Q: What surface of the target does this antibody cover?

A: The target is a surface antigen domain-containing protein from Hyphomicrobiales. The antibody Fv lies across several of its strands and reaches a neighbouring helix and loop.

Q: These are the starting sequences, numbered sequentially along each chain.

Target: MEEMVDRSIVTNSIAPAKPATPAEAPDQTSDRNMVRNAVSAADLHAAAEQPTAWANTDTGATGVITAIKEVRAGDVICRQFQTSRQRFDGVALYNGEACTKGQGEWTLTRFNEGS

Antibody: VH: QVQLQQSGADLVRPGASVKLSCTASGFTFDFNQDHWVKQRPEQGLEWIGRINEDLLIPKYAPKFQDKATLTADTSSNTAYLQLSSLTSEDTAVYYCGRNINFESWGQGTTLTVSS VL: DIVMTQSQKLMSTSVGDRVSITCKASQILAFLLAWYQQKPGQSPKPLIYLAALRYTGVPDRFTGSGSGTDFTLTINNVQSDDLADYFCLQSMSVPRTFGAGTKLELK

Folding the sequences together gives this model.
């Protein structure tokens, strides 16, 4: 249901780049959504026992959530996590955070590659 | 950054029990998983198990389920490995490690079981 | 249990050489493979995680490669300080399991 935008393409501003970086690759945006969904759905007891796999069939990326921890800040519940992300060009480790105020709606507040 | 300090060497008799400790200090912005490893020259390195300090849920290698008990005290950032019904096969160096990728290793505790 | 096999127990080398240490898993690991260095009387030192990523402070001459079941640690331009035991660790399945190790020594 994407007809709210007219059929002609807005030609000079496909997407705003995040800070001076080339536009975020569509695959990374799709993979972030997949990771958010996997993190929000995780069973913390099961995740404490072994890594939890995810796969994005739209992009071909896969990964394993290797660590997850739930913290509470007032009414906000956040899950801090670490996941690998494997693509055709290699593997990287990502650190991130997803938060909710309840009712099942989670927002990915951080998703950074590295250390 | 995270430093792991283990309890000192111990000499014990067969049939006894021993409790080894591992205390974390420094910046501990991590996932609070404490892992334990046994090292003997002829058998190499063997993973004993881990415990999540937040959930206090231990997981053991099957070989160690009846030998080892993992506990933790989150207020002091200390994890414990208790070994029961000691035999000469328990003579080894025991290491603690932090998180799944073992970013930090303790200095090791030498346990000698001698009649 | 996933069996980790390091087929060479001992490797002799010379300073300046390039050496490759192999580790084979009995099951696919999804890149959850790490390499460690250990010298006598010391704790293991982390080198590589996720098969190919170096820990902070590890020299560039250490490289990890491989996927699936076959993994390699390559040491370029071997230094005398690199003479140690090297072992792999899989973290895909409980129990986590180590390779038996490969000792690197001078010719």
């Amino acid at each position: 249901m994407e007809e709210m935008v007219d059929r002609s393409i807005v030609t000079n501003s496909i997407a705003p780049a995040k800070p001076a970086t080339p536009a975020e690759a569509p695959d990374q945006t799709s993979d972030r959504n997949m990771v958010r969904n996997a993190v929000s759905a995780a069973d913390l007891h099961a995740a404490a026992e072994q890594p939890t796999a995810w796969a994005n069939t739209d992009t071909g990326a896969t990964g394993v959530i290797t660590a997850i921890k739930e913290v509470r800040a007032g009414d906000v519940i956040c899950r801090q996590f670490q996941t690998s992300r494997q693509r055709f060009d290699g593997v990287a480790l990502y650190n991130g955070e997803a938060c909710t105020k309840g009712q099942g709606e989670w927002t990915l507040t951080r998703f950074n590659e590295g250390s | 950054q995270v430093q792991l300090q283990q309890s000192g060497a111990d000499l014990v008799r067969p049939g006894a029990s021993v409790k080894l400790s591992c205390t974390a200090s420094g910046f501990t912005f991590d996932f609070n998983q404490d892992h334990w490893v046994k090292q003997r020259p002829e058998q190499g390195l063997e993973w004993i198990g881990r415990i999540n300090e937040d959930l206090l849920i231990p997981k053991y290698a099957p070989k160690f389920q009846d030998k080892a008990t993992l506990t933790a005290d989150t207020s002091s950032n200390t994890a414990y490995l208790q070994l029961s019904s000691l035999t000469s096969e328990d003579t080894a160096v025991y290491y603690c490690g932090r998180n799944i990728n073992f970013e930090s290793w303790g200095q090791g505790t030498t346990l000698t079981v001698s009649s | 249990d996933i069996v980790m096999t390091q087929s060479q127990k001992l490797m002799s080398t010379s300073v300046g050489d390039r050496v490759s240490i192999t580790c084979k898993a009995s099951q696919i690991l999804a890149f959850l493979l790490a390499w460690y260095q250990q010298k006598p009387g010391q704790s293991p030192k982390p080198l590589i995680y996720l098969a190919a990523l170096r820990y902070t402070g590890v020299p560039d001459r250490f490289t990890g490669s491989g996927s699936g079941t076959d993994f390699t640690l390559t040491i370029n331009n071997v230094q005398s300080d690199d003479l140690a035991d090297y072992f792999c660790l899989q973290s895909m399945s409980v129990p986590r399991t180590f390779g038996a190790g490969t000792k690197l020594e001078l010719k």

What kind of evidence is there for each mutant?

A: Both the structures and the changes in binding are computed, not measured. Each mutant is compared with the incumbent, the best design so far.

Q: What does light S91L do?

A: It is predicted to diminish binding sharply. Light Ser91, in CDR-L3, only grazes target Pro51. Leucine may be too bulky there, but the mutant cannot be placed reliably on the target, so that is a guess.

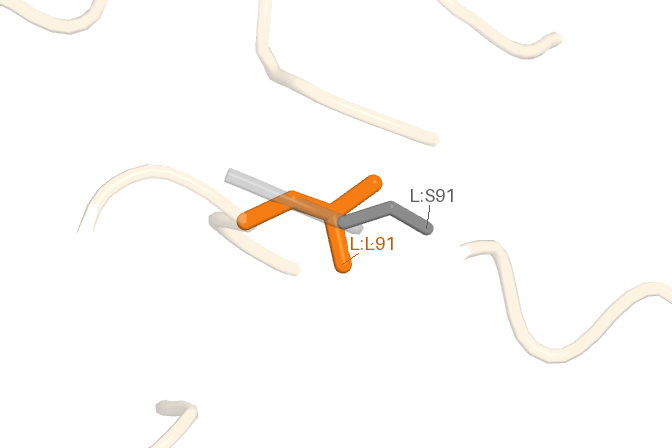
Light S91L is shown with the old side chain gray and the new one orange; target residues, blue when drawn, are too distant here. Each close-up shows one of several predicted models, with close polar atoms joined by dashes; the description keeps to bonds found in a majority of the models.

Q: And heavy D54Y with light L53Y?

A: This mutant is expected to be a much weaker binder. Heavy Asp54 in CDR-H2 brushes target Lys69, and light Leu53 in CDR-L2 rests on target Ala92. With no dependable structure for the mutant, neither tyrosine can be singled out.

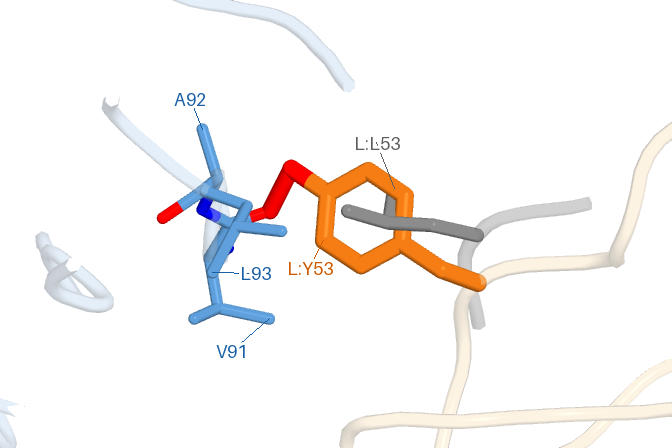
Light L53Y is shown with target Val91, Ala92 and Leu93.

Q: How about heavy F31I/N52D?

A: The pair is predicted to diminish binding greatly. Heavy Phe31 in CDR-H1 spans target Ala67 to Lys69 and Gln80 to Gln82, while heavy Asn52 hardly reaches target Ala48. Losing the ring is a plausible cause, but the mutant's placement is uncertain.

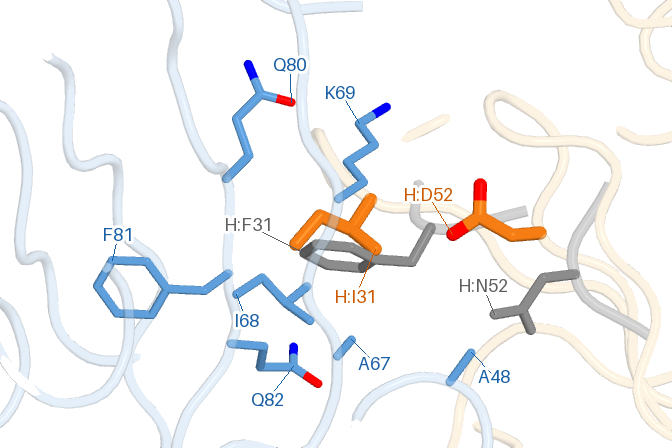
Heavy F31I/N52D is shown with target Ala48, Lys69 and Phe81.

Q: What happens with heavy R50L?

A: It is predicted to boost binding and becomes the incumbent. Heavy Arg50 in CDR-H2 hydrogen-bonds to the backbone of target Ala48 and Glu49, which leucine only skims. Heavy Gln33 and light Arg96 take over those bonds, and heavy Lys59 settles against target Glu49. The smaller residue may give its neighbours room.

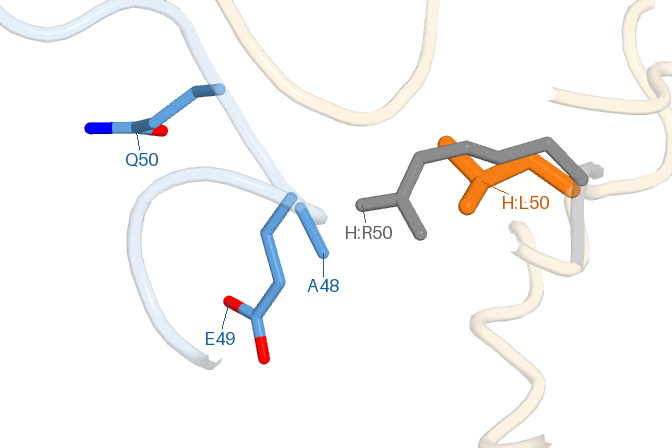
Heavy R50L is shown with target Ala48, Glu49 and Gln50.

Q: What about heavy N101Y with light F31H?

A: The mutant is expected to be a stronger binder, and both replacements carry forward. In CDR-H3, tyrosine reaches target Thr66, where asparagine has no lasting contact. In CDR-L1, histidine keeps phenylalanine's packing against target Gln86 and Val91 and adds hydrogen bonds to target Ser84 and Gln86. A polar ring seems suited to that patch, though either replacement could supply the gain.

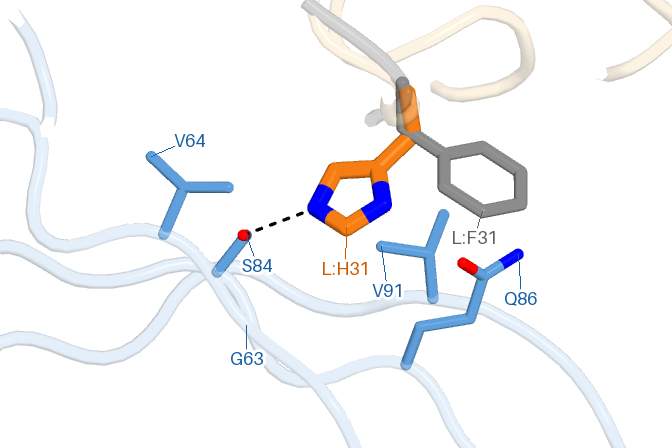
Light F31H is shown with target Ser84, Gln86 and Val91.

Q: And heavy K59L/Y101D?

A: This is predicted to diminish binding. Leucine still meets target Glu49 as lysine does, but aspartate gives up tyrosine's contact with target Thr66. Heavy Gln33 and light Arg96 also lose their bonds to the target backbone.

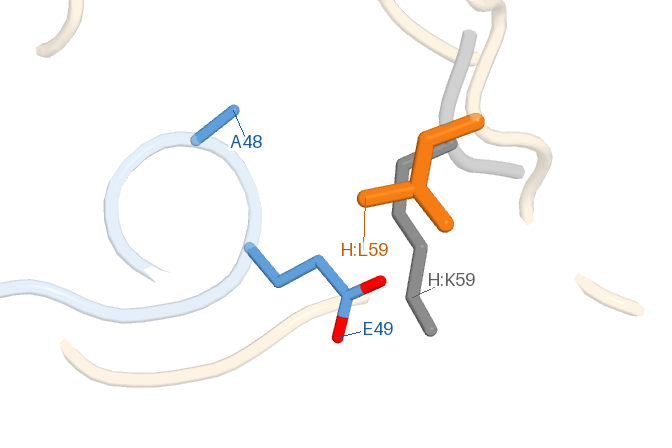
Heavy K59L is shown with target Ala48 and Glu49.

Q: How does light L32E fare?

A: A far weaker binder is expected. Light Leu32 in CDR-L1 covers target Pro51 and Val64. Glutamate keeps the valine contact and bonds to target Ser84, but leaves the proline, as does heavy Ile100. Burying a charge on this nonpolar patch probably costs more than the hydrogen bond returns.

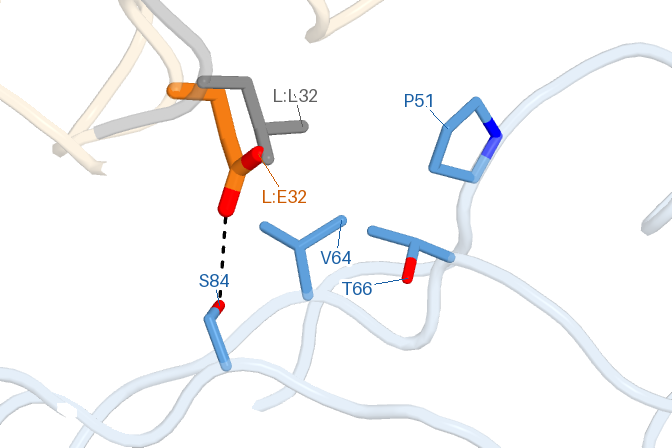
Light L32E is shown with target Pro51, Val64 and Ser84.

Q: What of heavy F31V with light S91M?

A: Together they are predicted to diminish binding severely. Valine retains target Ala67 to Lys69 but loses Gln80 to Gln82, and heavy Phe29 also leaves target Gln80. Methionine, like serine, merely grazes target Pro51. Both lost coverage and added bulk may contribute.

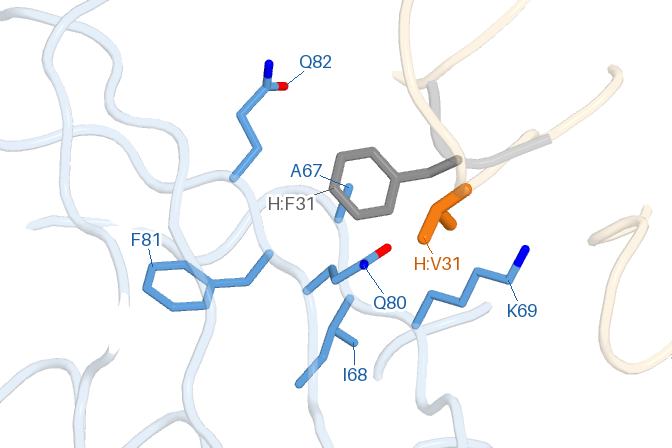
Heavy F31V is shown with target Ala67 to Lys69 and Gln80 to Gln82.

Q: And light L32V/V94F?

A: Predicted binding is about the same, so the incumbent stays. Light Val32 keeps target Val64 and trades Pro51 for Thr66. Light Phe94 leans on target Glu49, which valine scarcely meets, while heavy Gln33 loses its bond to target Ala48. The gains and losses may cancel.

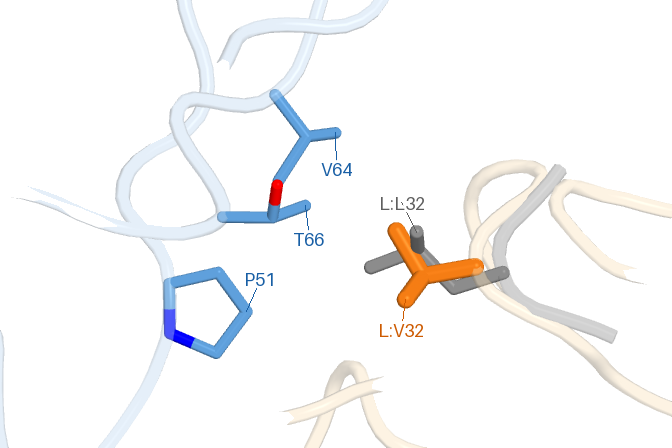
Light L32V is shown with target Pro51, Val64 and Thr66.

Q: What does heavy N52D do alone?

A: It leaves predicted binding essentially unchanged and is not kept. The faint contact with target Ala48 disappears, along with heavy Gln33's bond there. This hints that N52D is not the main problem in heavy F31I/N52D, although the background differs.

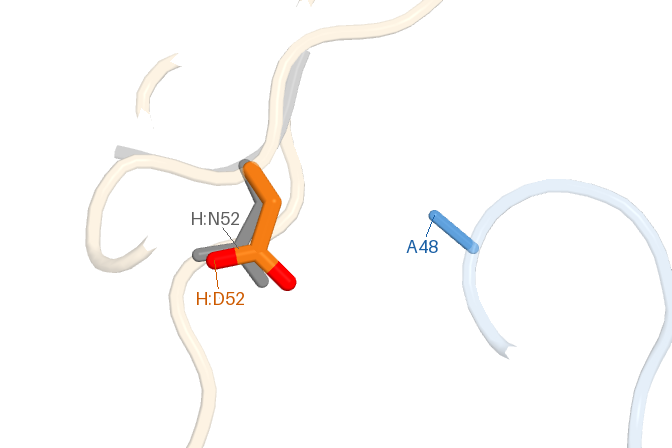
Heavy N52D is shown with target Ala48.

Q: How about heavy F31V with light L53I?

A: This is expected to be a weaker binder. Isoleucine preserves leucine's contacts with target Val91 and Ala92, whereas valine holds none of heavy Phe31's steadily. That makes the missing ring the likelier cause.

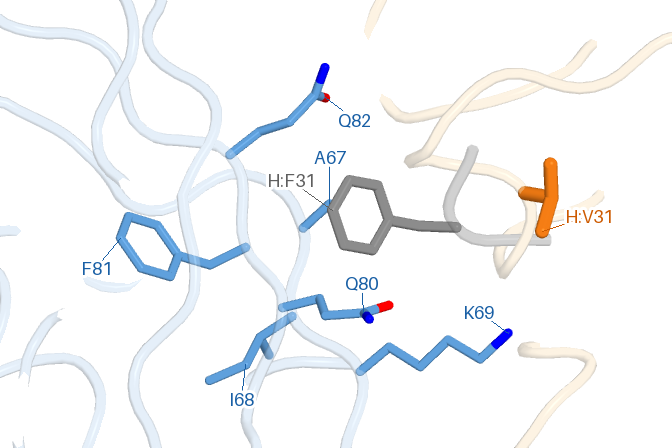
Heavy F31V is shown with target Ala67, Lys69, Gln80 and Phe81.

Q: And heavy L55G?

A: The replacement is predicted to diminish binding. Heavy Leu55 in CDR-H2 lies against target His45 on the helix, and glycine has no side chain to offer it. Glycine may also loosen the loop. New contacts from heavy Leu50 and light Arg96 to target Ala48 apparently do not compensate.

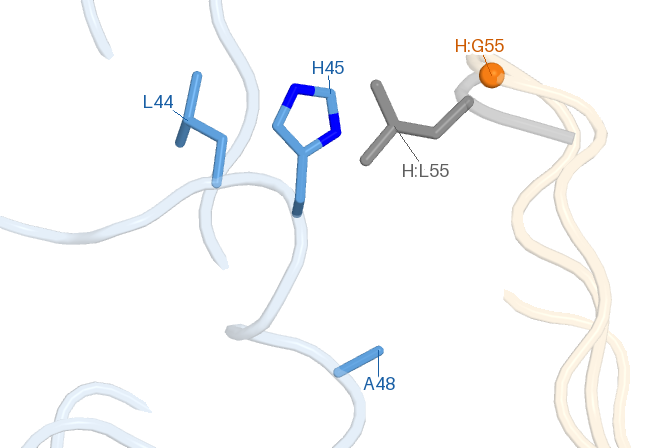
Heavy L55G is shown with target Leu44, His45 and Ala48.

Q: What comes of heavy I57Y?

A: Little change in binding is predicted, and the incumbent stands. Isoleucine sits against target His45, while tyrosine only brushes it, so close packing from this CDR-H2 position seems dispensable.

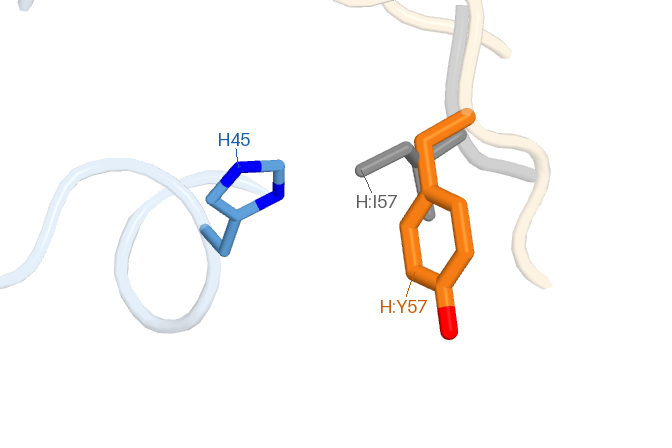
Heavy I57Y is shown with target His45.

Q: What about heavy I100H with light S93Y?

A: The pair is predicted to boost binding, making a new incumbent. Histidine in CDR-H3 keeps isoleucine's contact with target Thr66 but releases Pro51. Nearby, heavy Gln33 moves its bond from target Ala48 to the Thr66 backbone, heavy Tyr101 gains target Gln82, and light Leu32 gains target Thr66. This rearrangement may explain the gain. Neither serine nor tyrosine at light position 93 holds the target, but an indirect role remains possible.

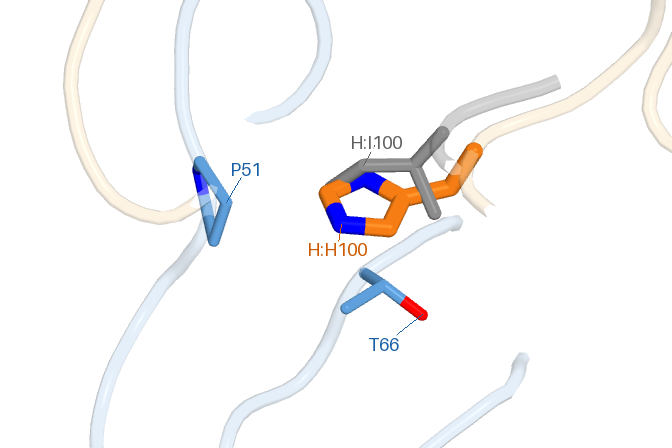
Heavy I100H is shown with target Pro51 and Thr66.

Q: And heavy L50R with light M92L?

A: Binding is expected to stay level, so neither is adopted. Arginine regains its backbone bonds to target Ala48 and Glu49, and light Leu92 covers target Val64 as methionine does. Leucine's earlier advantage at heavy position 50 may depend on its surroundings, or be offset here by the light replacement.

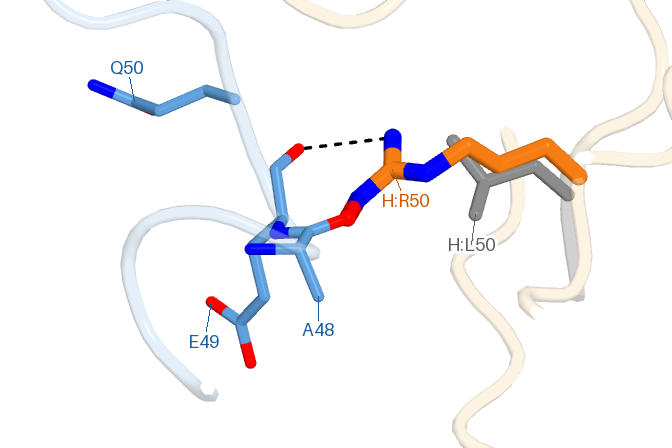
Heavy L50R is shown with target Ala48, Glu49 and Gln50.

Q: How does heavy F31I/L55T fare?

A: It is expected to be a much weaker binder. Isoleucine picks up target Ile68 but drops Gln82, and threonine loses leucine's glancing contacts with target Leu44 and Ala48. Heavy Tyr101 also lets go of target Thr66, and heavy Phe29 of target Gln80.

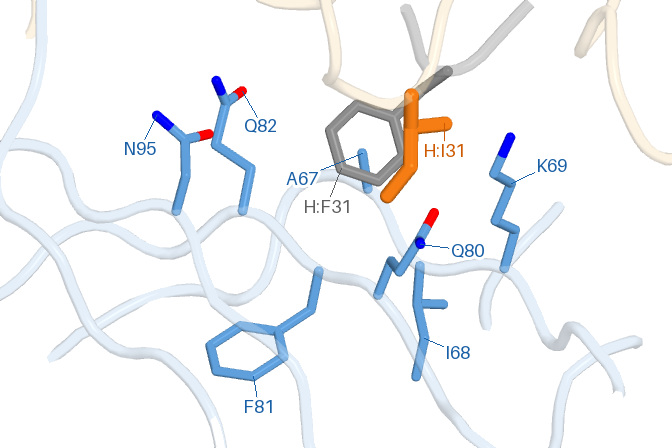
Heavy F31I is shown with target Ile68, Gln80 and Gln82.

Q: And heavy F31I by itself?

A: It is predicted to diminish binding, though less than the pair. Isoleucine again misses target Gln82, and heavy Phe29 leaves target Gln80, despite new contacts from heavy Asp30. This isolates the value of phenylalanine and suggests that heavy L55T adds a cost in the pair.

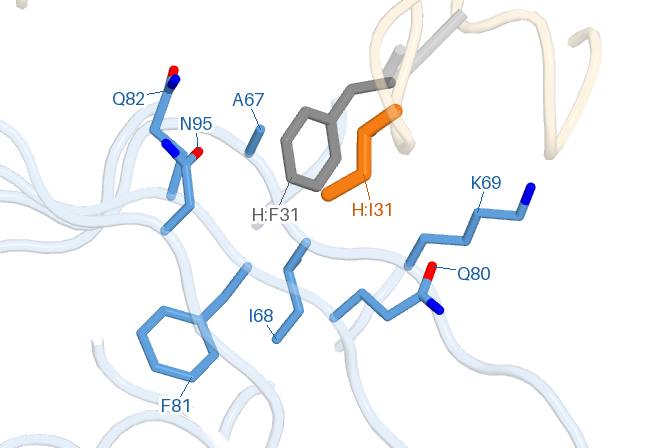
Heavy F31I is shown with target Lys69, Gln80 and Gln82.

Q: Which design comes out best overall?

A: The one carrying heavy R50L/I100H/N101Y and light F31H/S93Y. It is expected to be a far stronger binder than the start, with a confidently modelled interface.

Its sequence: VH: QVQLQQSGADLVRPGASVKLSCTASGFTFDFNQDHWVKQRPEQGLEWIGLINEDLLIPKYAPKFQDKATLTADTSSNTAYLQLSSLTSEDTAVYYCGRNHYFESWGQGTTLTVSS VL: DIVMTQSQKLMSTSVGDRVSITCKASQILAHLLAWYQQKPGQSPKPLIYLAALRYTGVPDRFTGSGSGTDFTLTINNVQSDDLADYFCLQSMYVPRTFGAGTKLELK

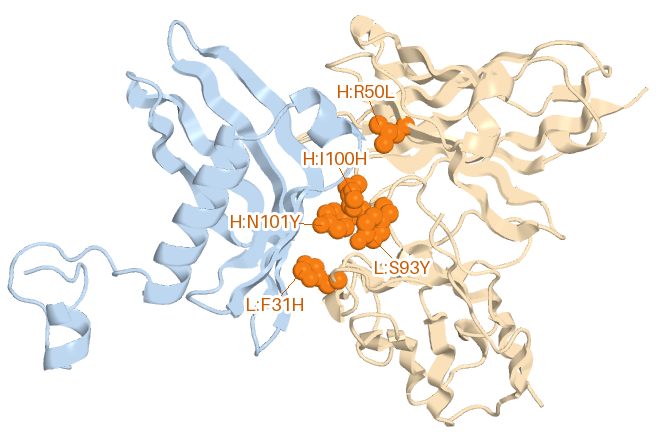
The final complex is shown with the target pale blue, the binder pale orange and side chains that differ from the start as orange spheres.

Q: So what does this target want from a binder?

A: The predictions favor rings across its strands. The clearest case is heavy Phe31, bridging the strands that bear target Lys69 and Gln82. Polar rings appear to suit the polar patches, with heavy His100 and Tyr101 at target Thr66 and light His31 at target Ser84 and Gln86, though each arrives with another replacement.

They also favor nonpolar side chains at light position 32, over target Val64, and heavy position 55, beside the helix. Light Tyr49, Leu50 and Leu53 cover target Val91 to Leu93, and acidic heavy Asp54 pairs with target Lys69. Heavy positions 52 and 57 seem more tolerant.

The predictions argue against a smaller branched residue at heavy position 31, a negative charge at light position 32, trimming heavy Leu55, and extra bulk at light position 91.